# Variants of an antibody Fv against a nickel-type superoxide dismutase maturation protease

The target was the nickel-type superoxide dismutase maturation protease from Cyanophyceae.

Target sequence: MKLRLKLRRDWKEIGLWTLGKRWRFRVTGNSMLPTLHSGEDVLVCPIPRTVKIFPGEIIICRHPQRPSIRLVKRVTEAFYDGSCYVLSDNECEGSDSRSFGVVARELIIGKVTSRLI

Starting Fv, numbered sequentially along each chain: VH: EVQLVQSGAEVKKPGSSVKVSCKASGGSFRTSAFSWVRQAPGQGLEWMGAIFVRVGYTNYAQKFQGRVTITADESTSTAYMELSSLRSEDTAVYYCARFSFFLPAALYWGQGTLVTVSS VL: NFMLTQPHSVSESPGKTVTISCTRSSGSFSRDDVQWYQQRPGSAPTTVIYEGNKRPSGVPDRFSGSIDSSSNSASLTISGLKTEDEADYYCQSYDDTDFTLVFGGGTKLTVL

A model of the two together, with the target as the first chain:
């Protein structure tokens, strides 16, 4: 059974964006359907190396073989070395750890914390 | 000291538009959020929408979506609300309110602006 | 989407205590997502309680707020009532499903 955290619109997150503690990321593609739609914006928090990543979180990462490509994926496993096994929420979209394996911690850019309206 | 001073009363014809201003002093305008709340005669408070100034993010109550535009001008420390396609039901006092950027709580209120829509 | 329900009116004598309720129709209040506003006739609202139980500077400590999660309601309590407390009182909360502010219908307090 997958753990799935539901993203919300959040007043506090807009305040954190105002303070420069979040950045806006535009979702492209359909890999996170039905959770996130192409063209929708989310707010992203950087993850310091000392902060743990948990299963169920949605992250922004670089593609392991094509690092100029940024991906939005859900963490299904997080390992001691900070690496993660990630999946698309859209089960029909297999461009995730099923095809490229574990995402190293240095490729993980941030955690999605909220969606914008 | 934080103060919010709104523009003066207006009389408008149906089908026209009104733009109410809210000049803020004190505190940091750039890191503020503002809401607009109206009150028809003898009625309660009705939220219309809000803006987060620095990031330009706006959200509107569904009832007003498509008719209301909320903006802010950092150079004059002024928030604005424009309501179009006015009807007699839009006759109300329009308040601006300054919010904490972390909490959806009005901390300071403007004095209100009466907008009367009549033929 | 939810509604906030307040009694239409309440009354009490000077020196006594009154409690104004605010009941949320669905979902639960978070501990700190209720505000209370006072509006005297002909005047703009002013904030008397924010974050459930906090008072802005200048608001007397006879105004207090509370949230009862078992009844899904918030309360404004005014002790030592004075005639100047006669006003309309509005509760307000935040709907995090559509990012909107929700006001109660208001309560007219009469001090007899």
């Amino acid at each position: 059974m997958k753990l799935r955290l539901k993203l919300r619109r959040d007043w506090k997150e807009i305040g954190l964006w105002t303070l420069g503690k979040r950045w806006r990321f535009r979702v492209t593609g359909n890999s996170m359907l039905p959770t996130l739609h192409s063209g929708e914006d989310v707010l992203v928090c950087p993850i310091p190396r000392t902060v743990k990543i948990f299963p169920g979180e949605i992250i922004i990462c670089r593609h392991p073989q094509r690092p100029s490509i940024r991906l939005v994926k859900r963490v299904t496993e997080a390992f001691y070395d900070g690496s993660c096994y990630v999946l698309s929420d859209n089960e029909c979209e297999g461009s995730d750890s099923r095809s490229f394996g574990v995402v190293a911690r240095e490729l993980i850019i941030g955690k999605v914390t909220s969606r914008l309206i | 000291e934080v103060q919010l001073v709104q523009s003066g009363a207006e009389v408008k014809k149906p089908g026209s538009s009104v733009k109410v201003s809210c000049k803020a002093s004190g505190g940091s305008f750039r890191t503020s959020a503002f809401s607009w709340v109206r009150q028809a005669p003898g009625q309660g408070l009705e939220w219309m929408g809000a803006i987060f100034v620095r990031v330009g993010y706006t959200n509107y109550a569904q009832k007003f979506q498509g008719r209301v535009t909320i903006t802010a001008d950092e150079s004059t420390s002024t928030a604005y609300m424009e309501l179009s396609s006015l009807r007699s039901e839009d006759t109300a006092v329009y308040y601006c309110a300054r919010f904490s950027f972390f909490l959806p709580a009005a901390l300071y209120w403007g004095q209100g602006t009466l907008v009367t829509v009549s033929s | 989407n939810f509604m906030l329900t307040q009694p239409h009116s309440v009354s009490e004598s000077p020196g006594k205590t009154v409690t104004i309720s605010c009941t949320r129709s669905s979902g639960s209040f978070s501990r700190d997502d209720v505000q209370w506003y006072q509006q005297r006739p002909g005047s703009a609202p002013t904030t008397v309680i924010y974050e459930g139980n906090k008072r802005p500077s200048g608001v007397p400590d006879r105004f207090s707020g509370s949230i009862d999660s078992s009844s899904n309601s918030a309360s404004l309590t005014i002790s030592g009532l004075k005639t100047e407390d006669e006003a309309d009182y509005y509760c307000q909360s935040y709907d995090d499903t559509d990012f909107t502010l929700v006001f109660g219908g208001g309560t007219k307090l009469t001090v007899l």

All structures and binding effects described here were computed, not measured.

## Variant 1

The first replacement was VH phenylalanine 52 to leucine. The phenyl ring, in CDR-H2, had rested against target Trp11 and Ile14. Predicted affinity fell sharply, and the starting design remained the baseline. No reliable complex emerged, perhaps because leucine could not reproduce the ring's broad, flat surface.

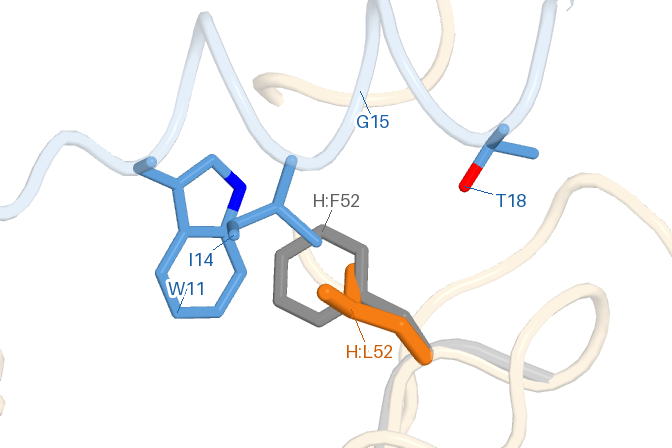
VH phenylalanine 52 (gray) to leucine (orange), overlaid on the baseline pose, with target Trp11, Ile14, Gly15 and Thr18 in blue. Throughout, dashed lines are the polar contacts of just the one model drawn; the text goes by what most predictions agree on, which may be fewer bonds.

## Variant 2

Two CDR-H3 replacements came together: VH phenylalanine 99 to leucine and VH leucine 103 to serine. Both original residues met target Trp11, the first by packing and the second through a backbone hydrogen bond. The variant ranked better and became the baseline. Both contacts persisted, and VL Leu101 now also reached target Trp11. Smaller side chains may have let the indole settle between the chains, though neither replacement was tested alone.

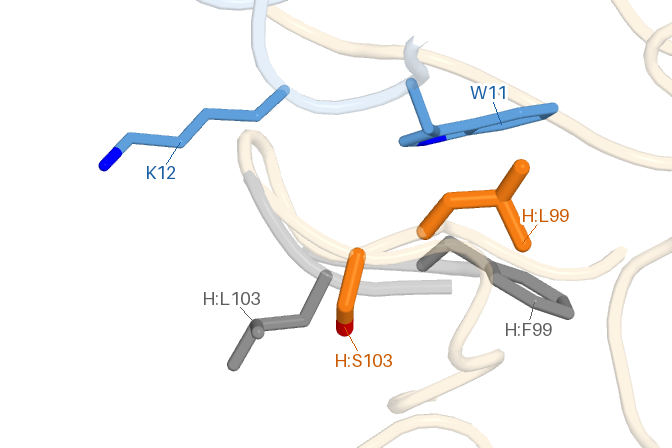
VH phenylalanine 99 to leucine and leucine 103 to serine, beside target Trp11 and Lys12.

## Variant 3

VH tyrosine 57 to histidine was paired with VH leucine 99 to tryptophan. The tyrosine had touched target Ile14, Trp17 and Leu116, and the leucine target Trp11. The pair was predicted to weaken binding greatly and was dropped. The complex could not be modelled with confidence. Histidine may have offered too little nonpolar surface, or tryptophan may have crowded target Trp11.

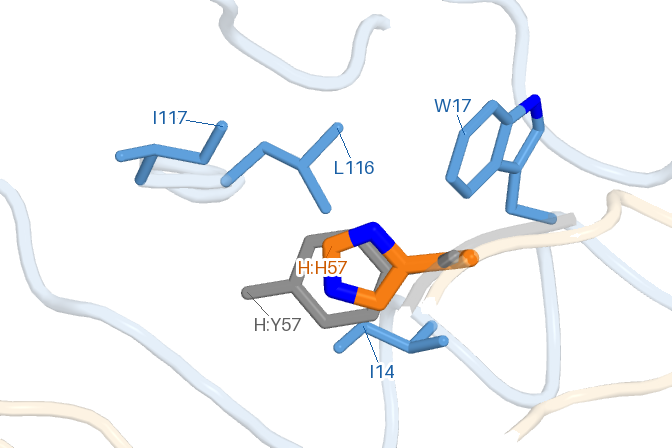
VH tyrosine 57 to histidine, with target Ile14, Trp17, Leu116 and Ile117.

## Variant 4

VH threonine 31 to tyrosine and VH valine 55 to alanine altered residues that lay against target Thr18 and Trp17, respectively. The variant underperformed badly in silico, and the baseline stood. No dependable pose was available to show whether added bulk at one site or lost packing at the other mattered more.

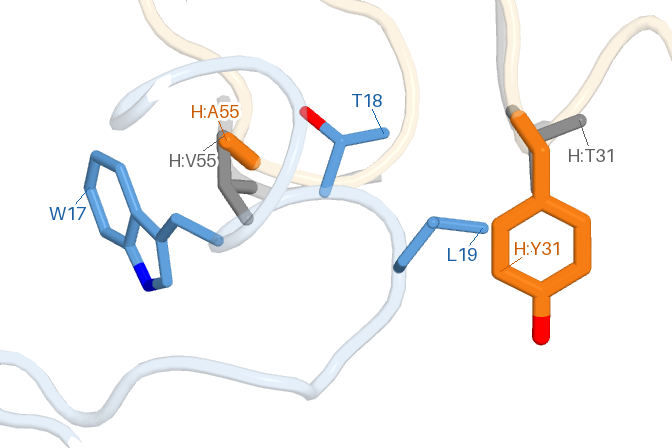
VH threonine 31 to tyrosine and valine 55 to alanine, near target Trp17, Thr18 and Leu19.

## Variant 5

VH valine 55 to leucine accompanied VH serine 103 to glutamate. The valine had contacted target Trp17, while the serine made a backbone hydrogen bond to target Trp11. This combination ranked far worse and was set aside. Its binding geometry was uncertain. A misfit of the longer leucine or a charge near the enclosed indole could have been responsible.

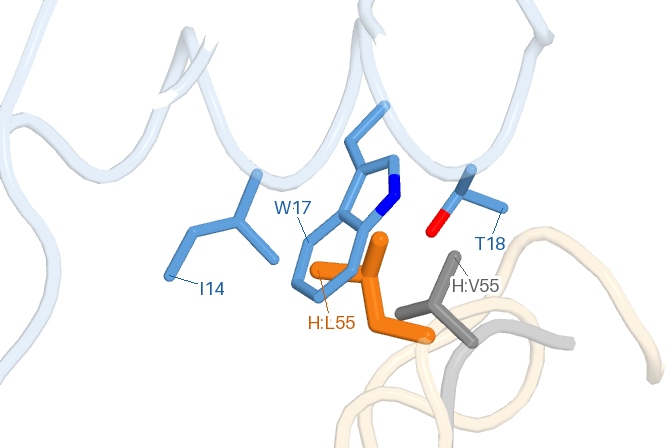
VH valine 55 to leucine, overlaid on the baseline pose, with target Ile14, Trp17 and Thr18.

## Variant 6

VH proline 104 to glycine changed a CDR-H3 residue that sat against target Trp11. Predicted affinity fell, so proline stayed. Glycine hardly reached the indole, which also lost its hydrogen bond with VH Ser103 and its contact with VL Phe99. VH Thr31 left target Thr18, although VH Phe52 and Phe101 gained contact with target Gly15. Proline probably both supplied surface and held the loop in shape.

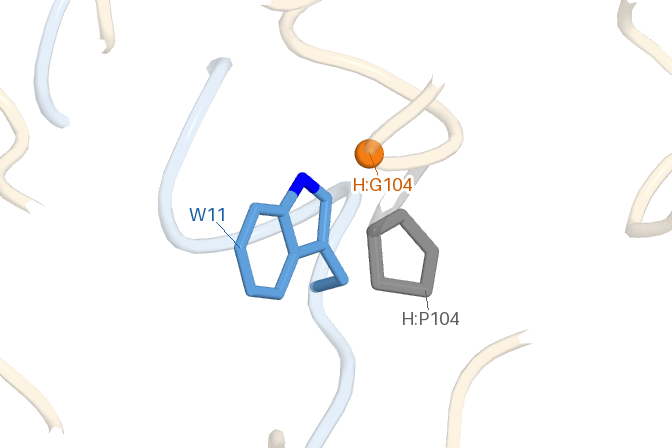
VH proline 104 to glycine, beside target Trp11.

## Variant 7

VL aspartate 96 to glutamate lengthened a CDR-L3 side chain that only grazed target Arg8 and Arg9 in the baseline. Predicted affinity was essentially unchanged, and aspartate was retained. Glutamate formed a salt bridge with target Arg8, but the cost of desolvating and ordering two flexible side chains may have cancelled its benefit.

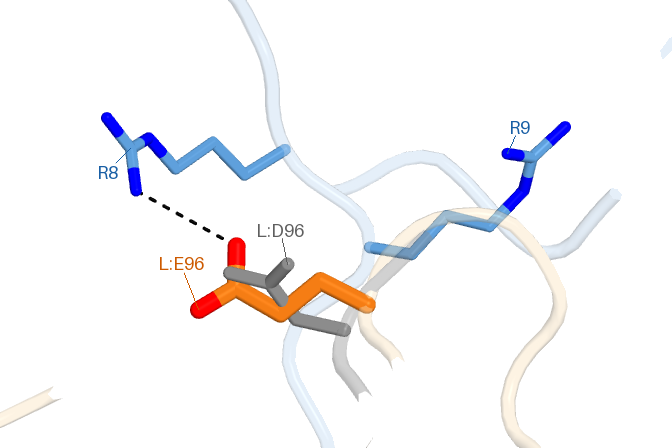
VL aspartate 96 to glutamate, with target Arg8 and Arg9.

## Variant 8

Next came VL phenylalanine 99 to leucine. This CDR-L3 ring had touched target Arg9, Asp10, Trp11, Ile14, Leu116 and Ile117. The replacement was predicted to weaken binding severely and was not kept. No convincing pose resulted. Leucine was probably too small to span the target's loop and adjoining helix.

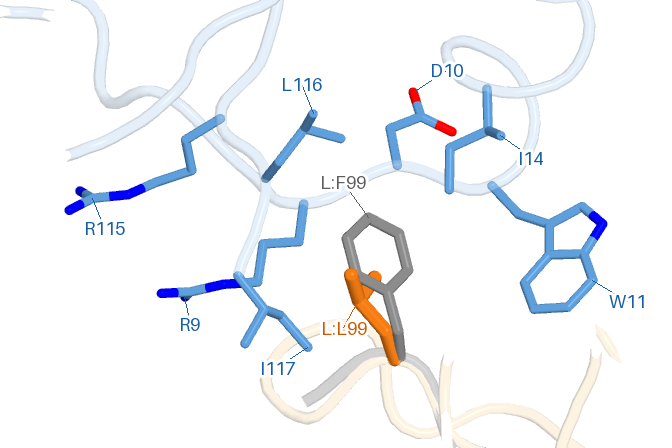
VL phenylalanine 99 to leucine, overlaid on the baseline pose, among target Arg9, Asp10, Trp11, Ile14, Leu116 and Ile117.

## Variant 9

VH phenylalanine 101 to leucine changed a CDR-H3 residue that leaned on target Leu19. The variant outperformed the baseline in silico and took its place. Leucine contacted target Gly15 and Thr18 as well as Leu19. VH Thr31 shifted from target Thr18 to Leu19, and VH Ser100 gained a backbone hydrogen bond to target Trp11. The smaller side chain apparently fitted the hollow that glycine left on the helix.

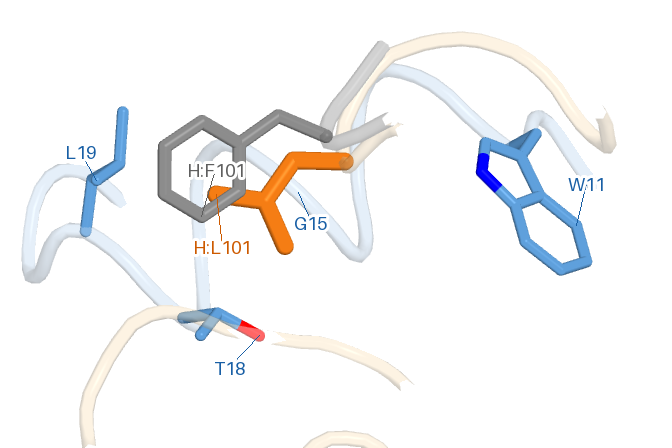
VH phenylalanine 101 to leucine, with target Trp11, Gly15, Thr18 and Leu19.

## Variant 10

VL threonine 97 to isoleucine altered a residue with a backbone hydrogen bond to target Arg9. Predicted affinity rose, and the replacement was carried forward. Isoleucine only brushed that arginine in this model, while VH Phe52 gained contact with target Gly15. The local contacts did not explain the improvement.

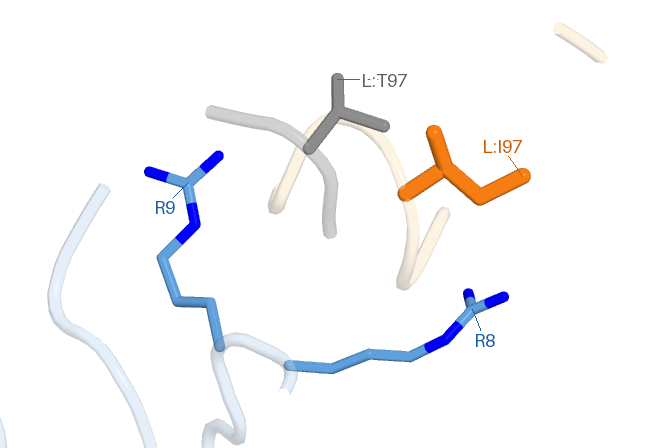
VL threonine 97 to isoleucine, near target Arg8 and Arg9.

## Variant 11

VH valine 55 to isoleucine was combined with VH phenylalanine 102 to leucine. The valine had touched target Trp17, and the phenylalanine target Lys12, Gly15, Leu16 and Leu19. The variant ranked about level with the baseline, which was retained. Isoleucine added target Thr18, leucine lost target Leu19, and VL Tyr94 settled against target Trp11. Gains and losses may have balanced.

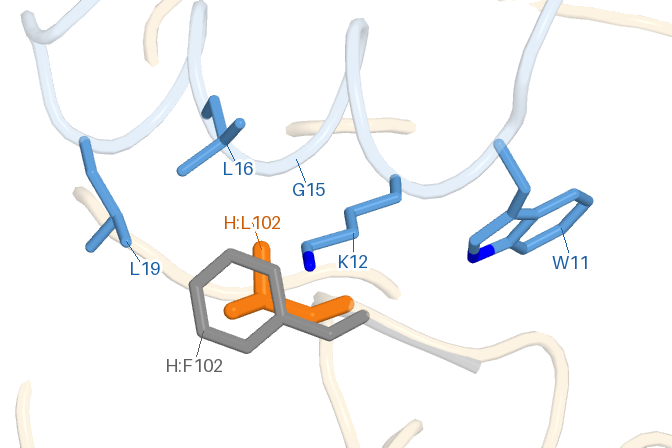
VH phenylalanine 102 to leucine, with target Lys12, Gly15, Leu16 and Leu19.

## Variant 12

VH serine 32 to glycine and VL tyrosine 94 to isoleucine changed residues in marginal contact with target Thr18 and Trp11, respectively. Together they were predicted to strengthen binding, and both entered the baseline. Glycine made no consistent target contact, and isoleucine still only skimmed target Trp11. The contacts revealed no cause, and neither replacement could be credited separately.

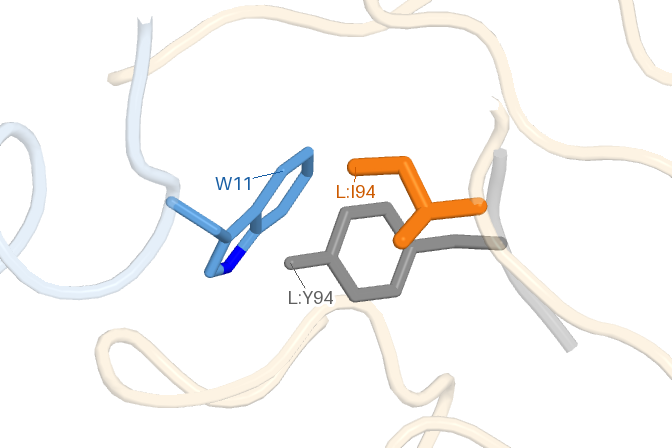
VL tyrosine 94 to isoleucine, beside target Trp11.

## Variant 13

VH leucine 101 to proline was tried with VL phenylalanine 99 to tyrosine. The leucine had covered target Gly15, Thr18 and Leu19, and the phenylalanine target Arg9, Asp10, Trp11 and Ile14. Predicted affinity fell steeply, and neither was kept. Tyrosine preserved the ring's contacts and added hydrogen bonds to the backbone of target Arg9 and Asp10. Proline, however, scarcely reached target Gly15, and VH Ser100 lost its hydrogen bond to target Trp11. Disruption of CDR-H3 seemed plausible, although a penalty from tyrosine could not be excluded.

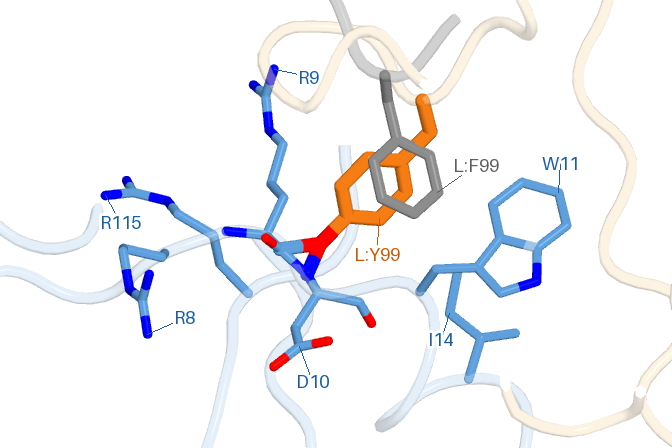
VL phenylalanine 99 to tyrosine, among target Arg9, Asp10, Trp11 and Ile14.

## Variant 14

VH phenylalanine 52 to leucine was applied to the current baseline, where the ring touched target Trp11, Ile14 and Gly15. The variant ranked far worse and was discarded. Leucine contacted target Ile14 and Trp17 but not Trp11. VH Tyr57 lost its packing against target Ile14 and Leu116, and VH Ser100 its hydrogen bond to target Trp11. The ring probably helped position its neighbors as well as covering the indole.

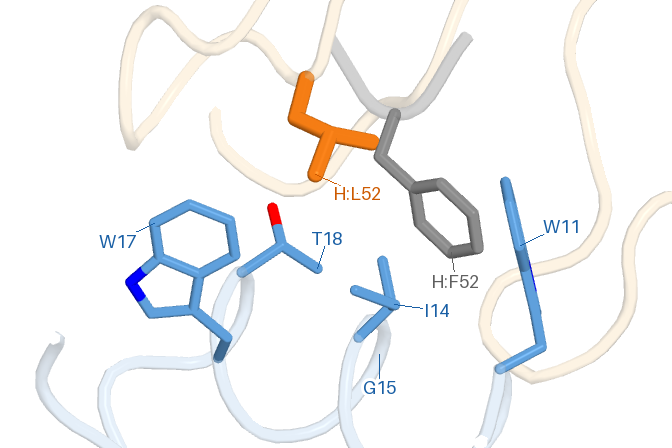
VH phenylalanine 52 to leucine, with target Trp11, Ile14, Gly15 and Trp17.

## Variant 15

VH valine 55 to isoleucine, now alone, enlarged a side chain resting on target Trp17. It underperformed markedly in silico, so valine remained. Isoleucine kept that contact, but VH Phe52 lost target Gly15, a small change that hardly explained so large a drop. The same replacement had been tolerated alongside VH Leu102 on an earlier baseline, suggesting that its effect depended on context.

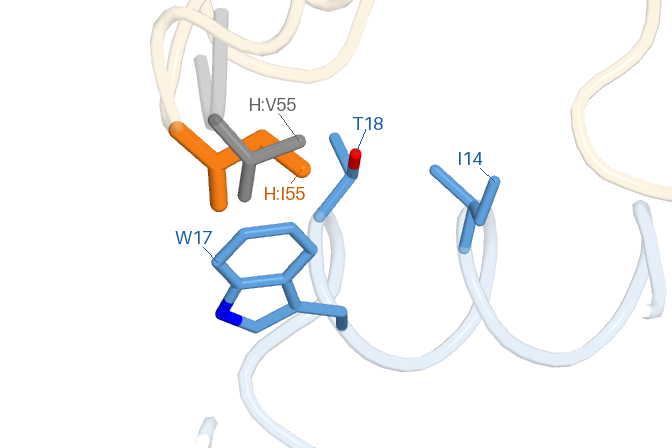
VH valine 55 to isoleucine, near target Ile14, Trp17 and Thr18.

## The best design and what the target favored

Variant 12 was best overall and ranked far better than the start, with a confidently predicted interface. It carried VH Gly32, Leu99, Leu101 and Ser103, together with VL Ile94 and Ile97.

Final sequence: VH: EVQLVQSGAEVKKPGSSVKVSCKASGGSFRTGAFSWVRQAPGQGLEWMGAIFVRVGYTNYAQKFQGRVTITADESTSTAYMELSSLRSEDTAVYYCARLSLFSPAALYWGQGTLVTVSS VL: NFMLTQPHSVSESPGKTVTISCTRSSGSFSRDDVQWYQQRPGSAPTTVIYEGNKRPSGVPDRFSGSIDSSSNSASLTISGLKTEDEADYYCQSIDDIDFTLVFGGGTKLTVL

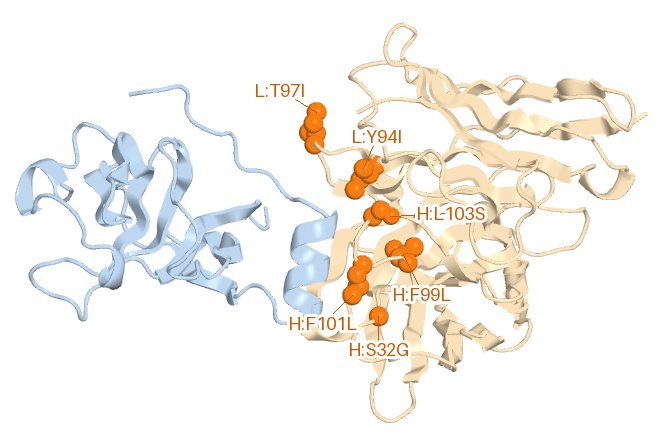
The final complex, with the target pale blue, the binder pale orange and side chains that differ from the start as orange spheres.

The predictions favored a nonpolar enclosure for target Trp11, formed by VH Phe52, Leu99 and Pro104 with VL Phe99 and Leu101, and supported by backbone hydrogen bonds from VH Ser100 and Ser103. Along the target helix, they favored leucine at VH 101 against Gly15, Thr18 and Leu19, and compact valine at VH 55 against Trp17. The ring of VH Tyr57 covered target Ile14, Trp17 and Leu116, while VL Ile97 and Asp98 made backbone hydrogen bonds to target Arg9 in the final model.

Shape appeared to matter more than hydrophobicity alone: leucine ranked above phenylalanine at VH 101 but far below it at VH 52 and VL 99. The predictions argued against removing those two rings or putting glycine at VH 104. Less certainly, because each came paired with another replacement, they disfavored tryptophan at VH 99, proline at VH 101 and glutamate at VH 103. An added salt bridge to target Arg8 brought no predicted gain.